Q: How does a binder grip a helical surface where a tryptophan and small hydrophobic side chains lie among glutamates and other polar groups? The target is an HxlR family transcriptional regulator from an unclassified Streptomyces.

Target sequence: MTRSRAQDPNVCGVTAAIAVIDGKWKTSLLWLLESGPHRPGELRRRLPGLTEKVLTQALREMAEDGLVRREVHDVLPPKTVYSLTGFGRDLAVAVNPMAEWGHRRLERLREDQGGHEREREREHEAAS

Starting nanobody sequence: QVQLVESGGGLVQAGGSLRLSCAASGLDISNYILGWFRQAPGKEREFVAAIRVSGRTYYADSVKGRFTISRDNSKNTQYLQMNSLKPEDTAVYYCAARLGFGPPSEEYFQYWGQGTQVTVSS

Predicted starting complex, target first:
């Protein structure tokens, strides 16, 4: 969802929600921040493959969407900490039903894949 | 402020039963995967049981058939019924909670209790 479409009163709520978790890392960041504030280095250590540049961009987008809050503590050296807003926490909870549905889909895919392979083995045996 | 508080631990003879409770405050457990872990002296903490939001349950092989995890969302509390207890079940038991998405590691739970001691005498 682009920000300009958010002004349309007929925009689908599901489309609006998907737009703010779009991308590889945002649901994982949402999860990590749900349990409390994190420094950028902590987030990277828990998410292998996440580069500093990609993390910074994702957090900026999440802040623009009202999901996270960035705080810079006045110490030496300056300490940056990210946390969820109340709106961000509400979203984290709202994702759970979708995650449960997705888990059931993965179970069905594993079952279908196993059955398909057994059928092919039987067909090859019959042709021999 | 999220808080998970275990209760129901204690001393019991082998073959006996205990029921652990874990009351939550500051979060609605109906939205979380719930779990129990345990740590014996000198050992790493290990998985015992979990229950998904859907109600599907999972158990470590060592406790299958003897332990039952359950939840009562109306009381914001989860339970671990432990039957046929063995001295090997002696440990500090921790309740835990996490959201159902996010990093795939089973070791990452977002909230933890302080633990309750279970001691099984032979």
């Amino acid at each position: 969802m682009t920000r300009s479409r958010a002004q349309d009163p007929n925009v689908c709520g599901v489309t609006a929600a998907i737009a703010v978790i779009d991308g590889k890392w945002k649901t994982s960041l949402l999860w990590l921040l749900e349990s409390g504030p994190h420094r950028p280095g902590e987030l990277r250590r828990r998410l292998p493959g996440l580069t500093e540049k990609v993390l910074t961009q994702a957090l900026r987008e999440m802040a623009e969407d009202g999901l996270v809050r960035r705080e810079v503590h006045d110490v030496l050296p300056p300490k940056t900490v990210y946390s969820l807003t109340g709106f961000g926490r509400d979203l984290a909870v709202a994702v759970n039903p979708m995650a449960e549905w997705g888990h059931r889909r993965l179970e069905r895919l594993r079952e279908d894949q196993g059955g398909h392979e057994r059928e092919r083995e039987r067909e090859h045996e019959a042709a021999s | 402020q999220v808080q998970l508080v275990e209760s129901g631990g204690g001393l019991v003879q082998a073959g006996g039963s205990l029921r652990l409770s874990c009351a939550a405050s500051g979060l609605d457990i109906s939205n979380y995967i719930l779990g129990w872990f345990r740590q014996a002296p000198g050992k790493e903490r290990e998985f015992v049981a979990a229950i998904r939001v859907s109600g599907r349950t999972y158990y470590a092989d060592s406790v299958k058939g003897r332990f039952t995890i359950s939840r009562d969302n109306s009381k914001n509390t989860q339970y671990l019924q432990m039957n046929s207890l063995k001295p090997e079940d002696t440990a500090v038991y921790y309740c835990a909670a996490r959201l159902g998405f996010g990093p795939p590691s089973e070791e990452y739970f977002q909230y933890w209790g302080q633990g309750t001691q279970v001691t099984v005498s032979s």

A: It has to cover the nonpolar patches while giving nearby polar groups partners to replace water. Here the nanobody's CDR3 loop lies around target W31, CDR1 reaches target E34 and N96, and CDR2 faces target E100, H103 and E107. Numbering is sequential along each chain, not an antibody scheme. All structures and binding effects here are computed, not measured. Each design is built on and compared with the best design so far, initially the starting nanobody.

Q: What does Y58->T do in the binder's CDR2, where the tyrosine hydrogen-bonds to target H103?

A: Predicted binding is much weaker, and no reliable pose emerges. Threonine keeps a hydroxyl but probably cannot reach the histidine.

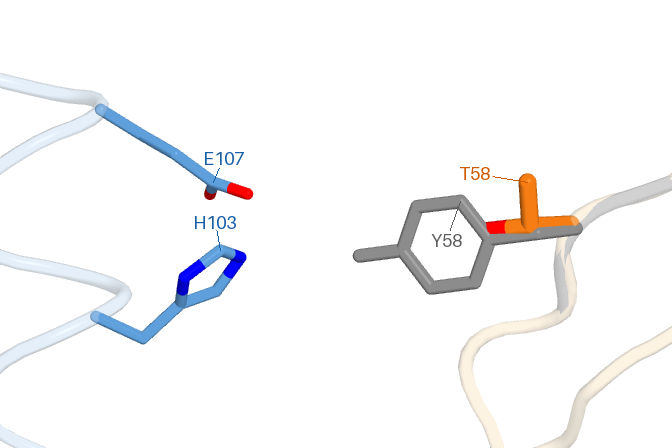
Y58->T laid onto the earlier pose near target H103 and E107, with the old side chain gray, the new one orange and target residues blue. Throughout, dashed lines are the polar contacts of just the one model drawn; some don't hold up in repeat predictions, and the text doesn't count them.

Q: In CDR1, N31 rests against target V93, and its backbone hydrogen-bonds to target N96. What about N31->V?

A: Predicted binding is essentially unchanged, so the swap is not kept. Valine retains the backbone bond, though the V93 contact drops out. The asparagine's amide seems dispensable.

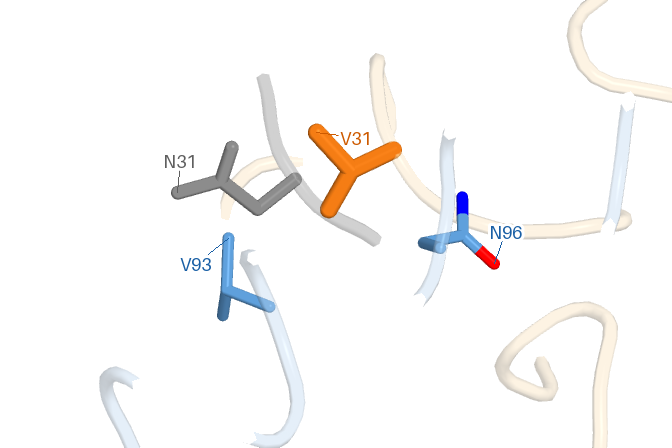
N31->V beside target V93 and N96.

Q: In CDR3, Y108 lies against target W31, while Y111 touches target E34 and S35 and hydrogen-bonds to the glutamate's side chain and backbone. What follows from Y108->W with Y111->G?

A: Predicted binding is sharply reduced, and the nanobody's placement becomes uncertain. Glycine removes a whole bonding side chain and tryptophan adds bulk, so either could be responsible.

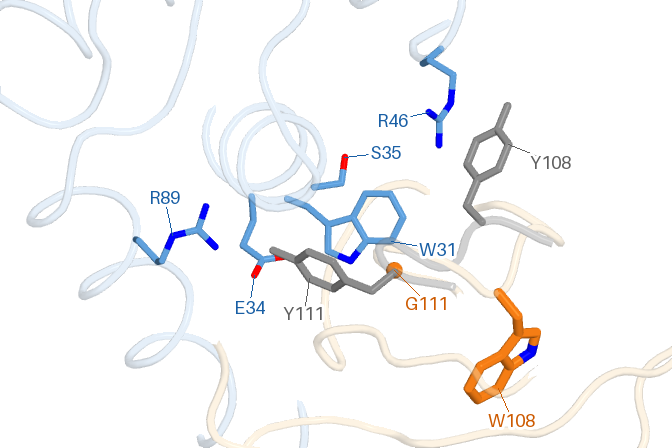
Y108->W and Y111->G with target W31, E34, S35, R46 and R89.

Q: CDR1's Y32 touches and hydrogen-bonds to target E34. CDR3's L99 sits against target E34, A92 and N96, its backbone bonded to target W31. How do Y32->K and L99->S fare together?

A: Predicted binding is far weaker, with no dependable pose. Lysine could pair with a glutamate but lacks the flat ring, and serine gives up leucine's nonpolar bulk. Their effects cannot be separated.

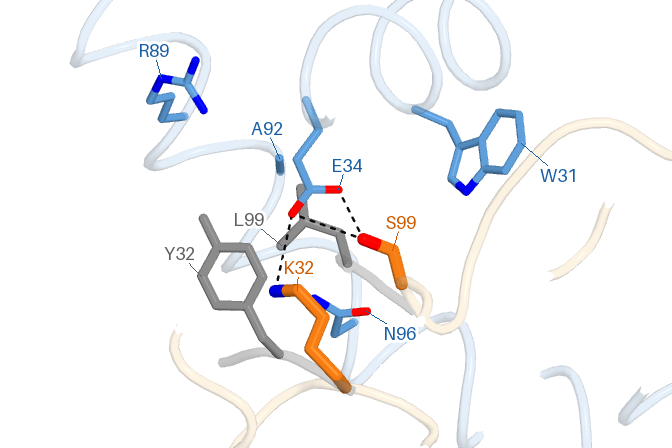
Y32->K and L99->S among target W31, E34, R89, A92 and N96.

Q: Suppose N31->L, at the contact with target V93 and N96, comes with R98->Q in CDR3, where arginine lies against target W31?

A: The pair greatly reduces predicted binding, and no convincing complex forms. Arginine's positive charge can interact favorably with an aromatic ring, which may matter here, but the leucine could also be at fault.

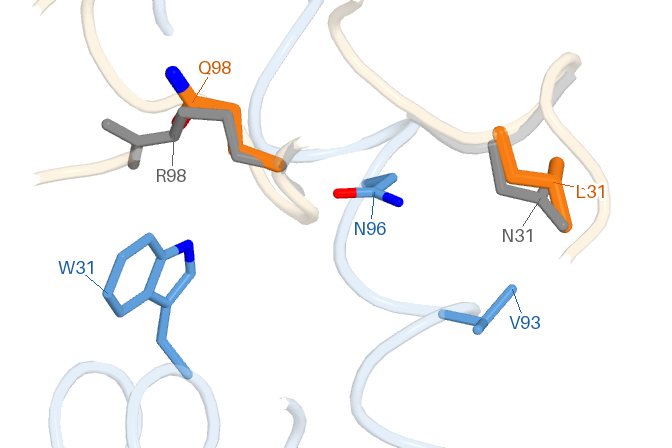
N31->L and R98->Q laid onto the earlier pose near target W31, V93 and N96.

Q: CDR3's F101 nestles among target T27, L30, W31, A92 and V95, with a backbone bond to that tryptophan. What happens with F101->Y plus N31->V, next to target V93 and N96?

A: Predicted binding is improved, and both swaps enter the best design so far. Y101 keeps most of these contacts, trades L30 for target N96 and A99, and hydrogen-bonds to the backbone of target A92. V31 keeps its backbone bond. Elsewhere, binder Y108 gains contact with target R46, while binder Y58 loses its bond to target H103. Since N31->V alone is neutral, the tyrosine is the likelier cause, its hydroxyl anchoring a ring that already fits.

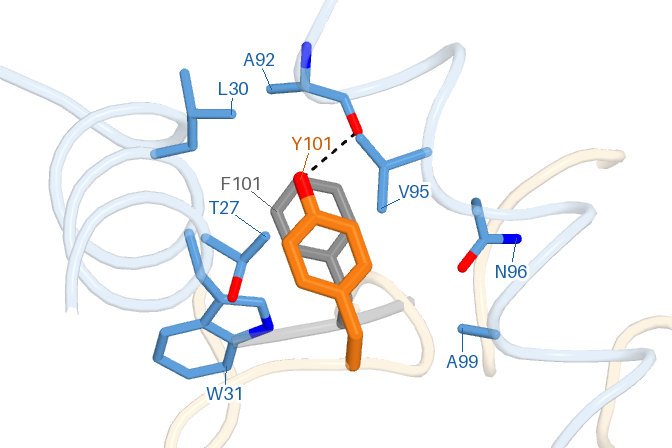
F101->Y among target T27, L30, W31, A92, V95, N96 and A99.

Q: What about V31->L with Y32->K in CDR1, where the valine's backbone bonds to target N96 and the tyrosine to target E34?

A: Predicted binding is much weaker, without a trustworthy pose. Both residues also appear in earlier unfavorable pairs, but neither is tested alone, so the cause stays open.

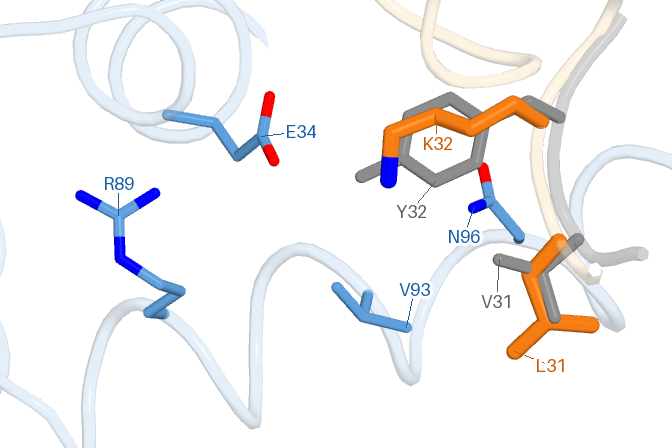
V31->L and Y32->K near target E34, R89, V93 and N96.

Q: CDR3's P103 now presses against target W31 and L47. What does P103->R do?

A: It strongly reduces predicted binding and leaves the docking unresolved. Proline probably both shapes the loop and suits these nonpolar neighbors, which a long, flexible, charged side chain would not.

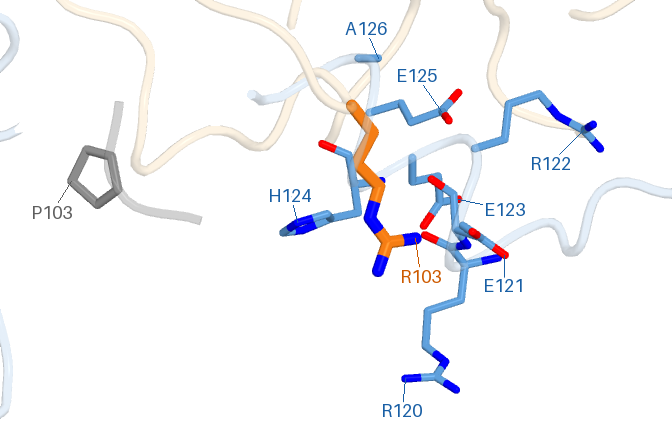
P103->R laid onto the earlier pose, with target R120 through A126.

Q: Binder Y111 touches target E34 and S35 and now hydrogen-bonds to both target E34 and R89. How does Y111->D fare?

A: Predicted binding is far weaker, and no clear pose remains. Aspartate might suit the arginine, but it is short, lacks the ring and brings a negative charge toward the glutamate.

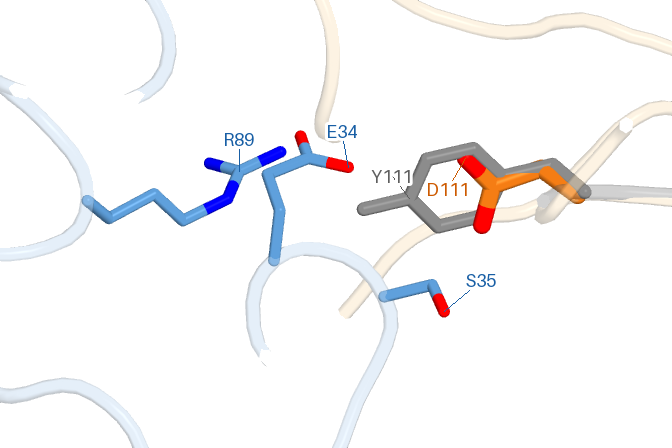
Y111->D laid onto the earlier pose near target E34, S35 and R89.

Q: CDR1's G26 only grazes target R89. CDR3's Q110 lies against target W31 and S35, hydrogen-bonding to that tryptophan's backbone and to target E34. What comes of G26->D with Q110->I?

A: Predicted binding is heavily reduced, with no settled placement. Isoleucine cannot make glutamine's side-chain hydrogen bonds, though replacing glycine might also strain CDR1.

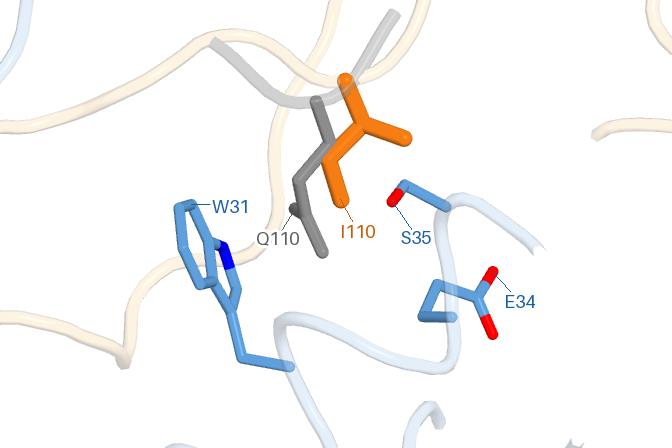
Q110->I near target W31, E34 and S35.

Q: And R98->Q on its own, at the binder's contact with target W31?

A: Predicted binding is much weaker, and the pose is unreliable. This swap alone is therefore enough to do harm. Glutamine is shorter and neutral, so it probably cannot reproduce arginine's fit against the ring.

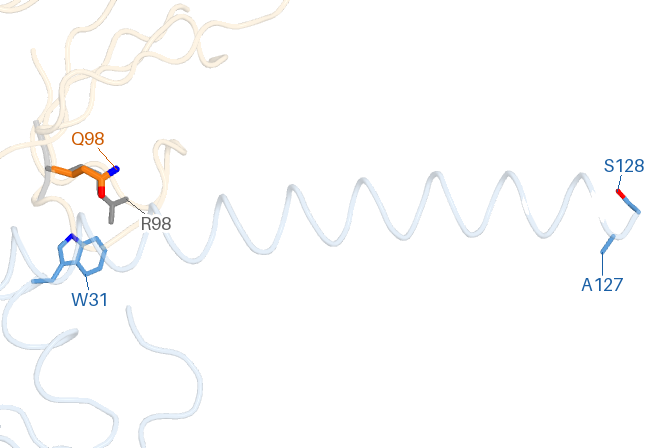
R98->Q with target W31, A127 and S128.

Q: What does R98->E do at that same contact with target W31?

A: Here too predicted binding is greatly reduced, with no credible pose. As neutral and acidic replacements both fare poorly, arginine's charge, reach or flat end group seems to be what counts.

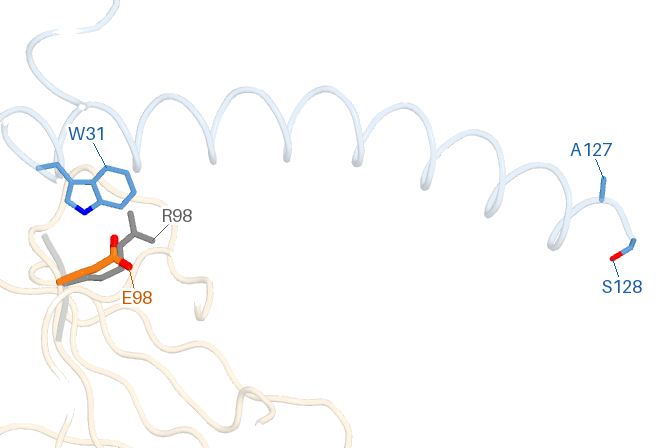
R98->E with target W31, A127 and S128.

Q: Binder Y108 touches target W31 and R46 and hydrogen-bonds to the latter. What about Y108->L?

A: Predicted binding stays about the same, and the tyrosine is retained. Leucine touches both residues without the hydrogen bond, while binder Y32 stops resting against target E34. Nonpolar bulk appears sufficient at position 108.

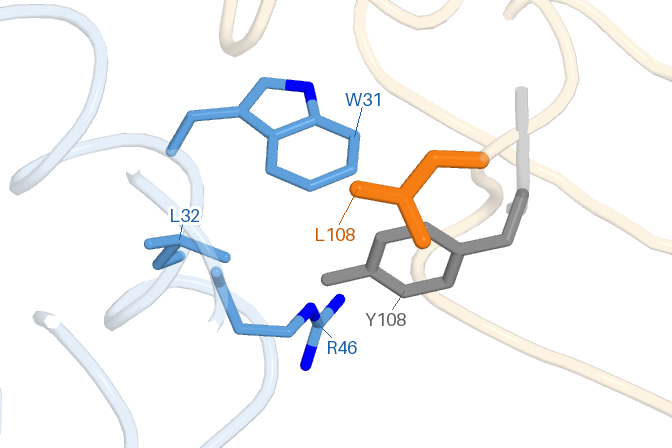
Y108->L beside target W31, L32 and R46.

Q: Binder Y58 now only brushes target H103 and E107, and binder R98 still lies against target W31. How do Y58->R and R98->P do together?

A: Predicted binding is far weaker, and the complex is poorly defined. Losing R98 could be enough, given the single swaps there, so this says little about arginine at position 58.

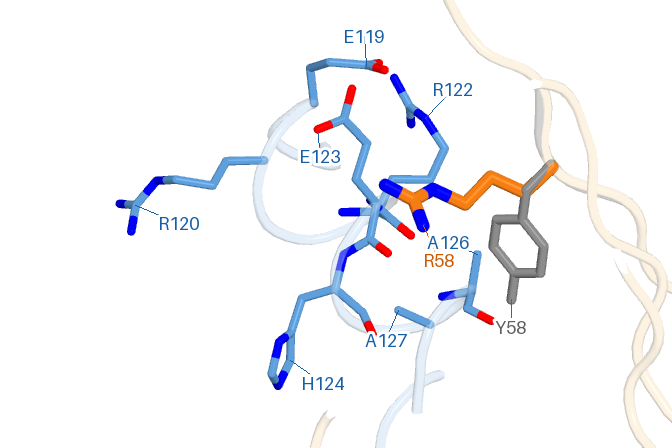
Y58->R laid onto the earlier pose, with target residues including E119, R120, E123 and H124.

Q: CDR2's R52 forms a salt bridge with target E100, and touches and hydrogen-bonds to target H103. What happens with R52->K plus G26->L, at the faint contact with target R89?

A: Predicted binding is sharply reduced. The pose shifts, and K52 bonds to H103 but makes no salt bridge, while L26 finds no consistent partner. Binder Y32 and V53 also stop resting against target E34 and E100, respectively. Lysine may be unable to span both partners as arginine does, though the glycine swap could contribute.

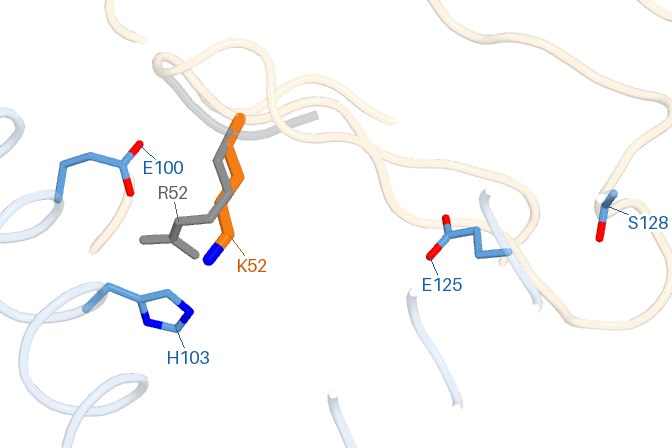
R52->K with target E100, H103, E125 and S128.

Q: CDR2's V53 sits against target E100. What does V53->T do?

A: Predicted binding is stronger, and the swap joins the best design so far. T53 keeps the contact and adds a hydrogen bond to the glutamate, and binder Y58 regains its bond to target H103. Threonine has nearly valine's shape, so it probably supplies a donor for the carboxylate without disturbing the fit.

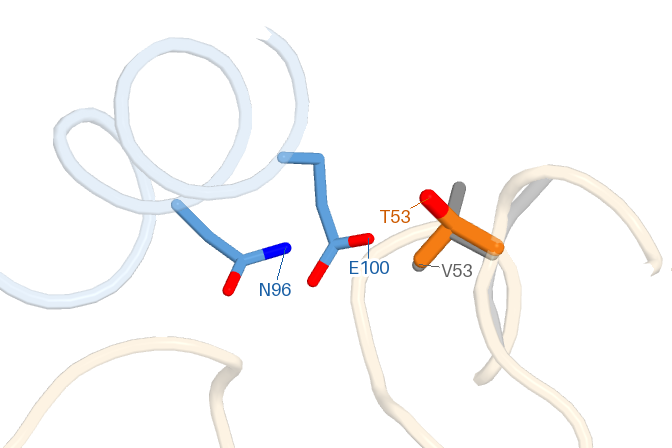
V53->T beside target N96 and E100.

Q: Binder Y32 lies against target E34 and hydrogen-bonds to it and to target R89. What about Y32->S?

A: Predicted binding is much weaker, and no stable placement is found. Serine has a hydroxyl, but apparently the ring is needed to cover the surface and carry that group to its partners.

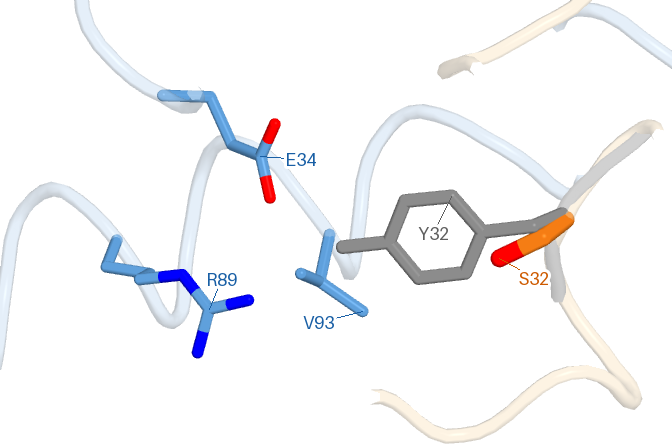
Y32->S laid onto the earlier pose near target E34, R89 and V93.

Q: CDR3's G100 hydrogen-bonds through its backbone to target N96. How does G100->S fare?

A: Predicted binding is reduced, so glycine stays. Serine keeps the backbone bond, adds hydrogen bonds to target N96 and E100 and touches the latter, while binder Y101 gains contact with target A92. These contacts do not explain the loss; perhaps the loop needs glycine's conformational freedom.

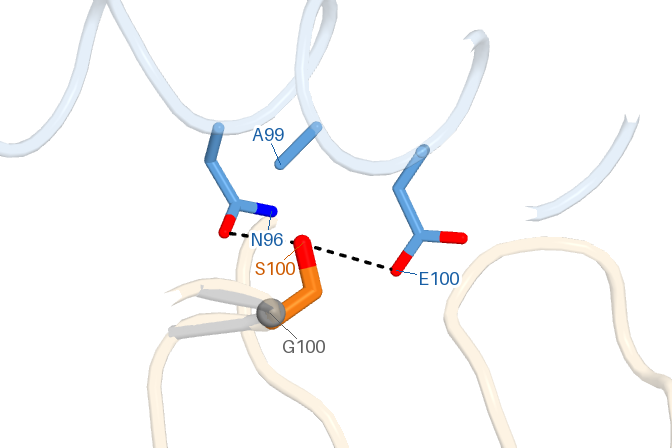
G100->S near target N96, A99 and E100.

Q: Which design is best overall?

A: The one carrying N31->V, F101->Y and V53->T. Its predicted binding is much stronger than the starting nanobody's, though the modelled interface is only moderately certain.

Final sequence: QVQLVESGGGLVQAGGSLRLSCAASGLDISVYILGWFRQAPGKEREFVAAIRTSGRTYYADSVKGRFTISRDNSKNTQYLQMNSLKPEDTAVYYCAARLGYGPPSEEYFQYWGQGTQVTVSS

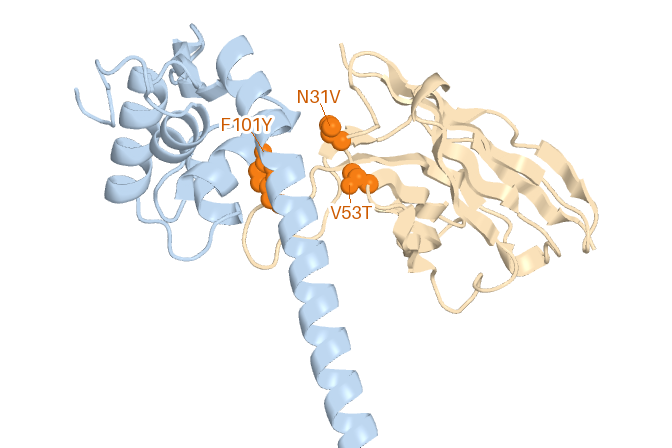
The final complex, with the target pale blue, the binder pale orange and side chains that differ from the start as orange spheres.

Q: What does this target want from a binder?

A: The predictions favor surrounding target W31 with an arginine at binder position 98, a proline at 103 and a tyrosine at 101 that also bonds to the backbone of target A92. Position 108 accepts tyrosine or leucine, and 31 accepts asparagine or valine. Glycine is preferred to serine at 100.

Around target E34, they favor tyrosines at binder positions 32 and 111. Binder L99 and Q110 also contact it, but are changed only in pairs, so their importance is less certain. Across target E100, H103 and E107, the favored design has threonine at binder position 53, tyrosine at 58 and arginines at 52 and 56, the former changed only in a pair and the latter untested.

The predictions argue against shortening the tyrosines at 32, 58 and 111, replacing R98 or putting arginine at 103. They favor adding a hydroxyl where the existing shape already fits and a partner is within reach, although extra hydrogen bonds alone do not guarantee stronger predicted binding.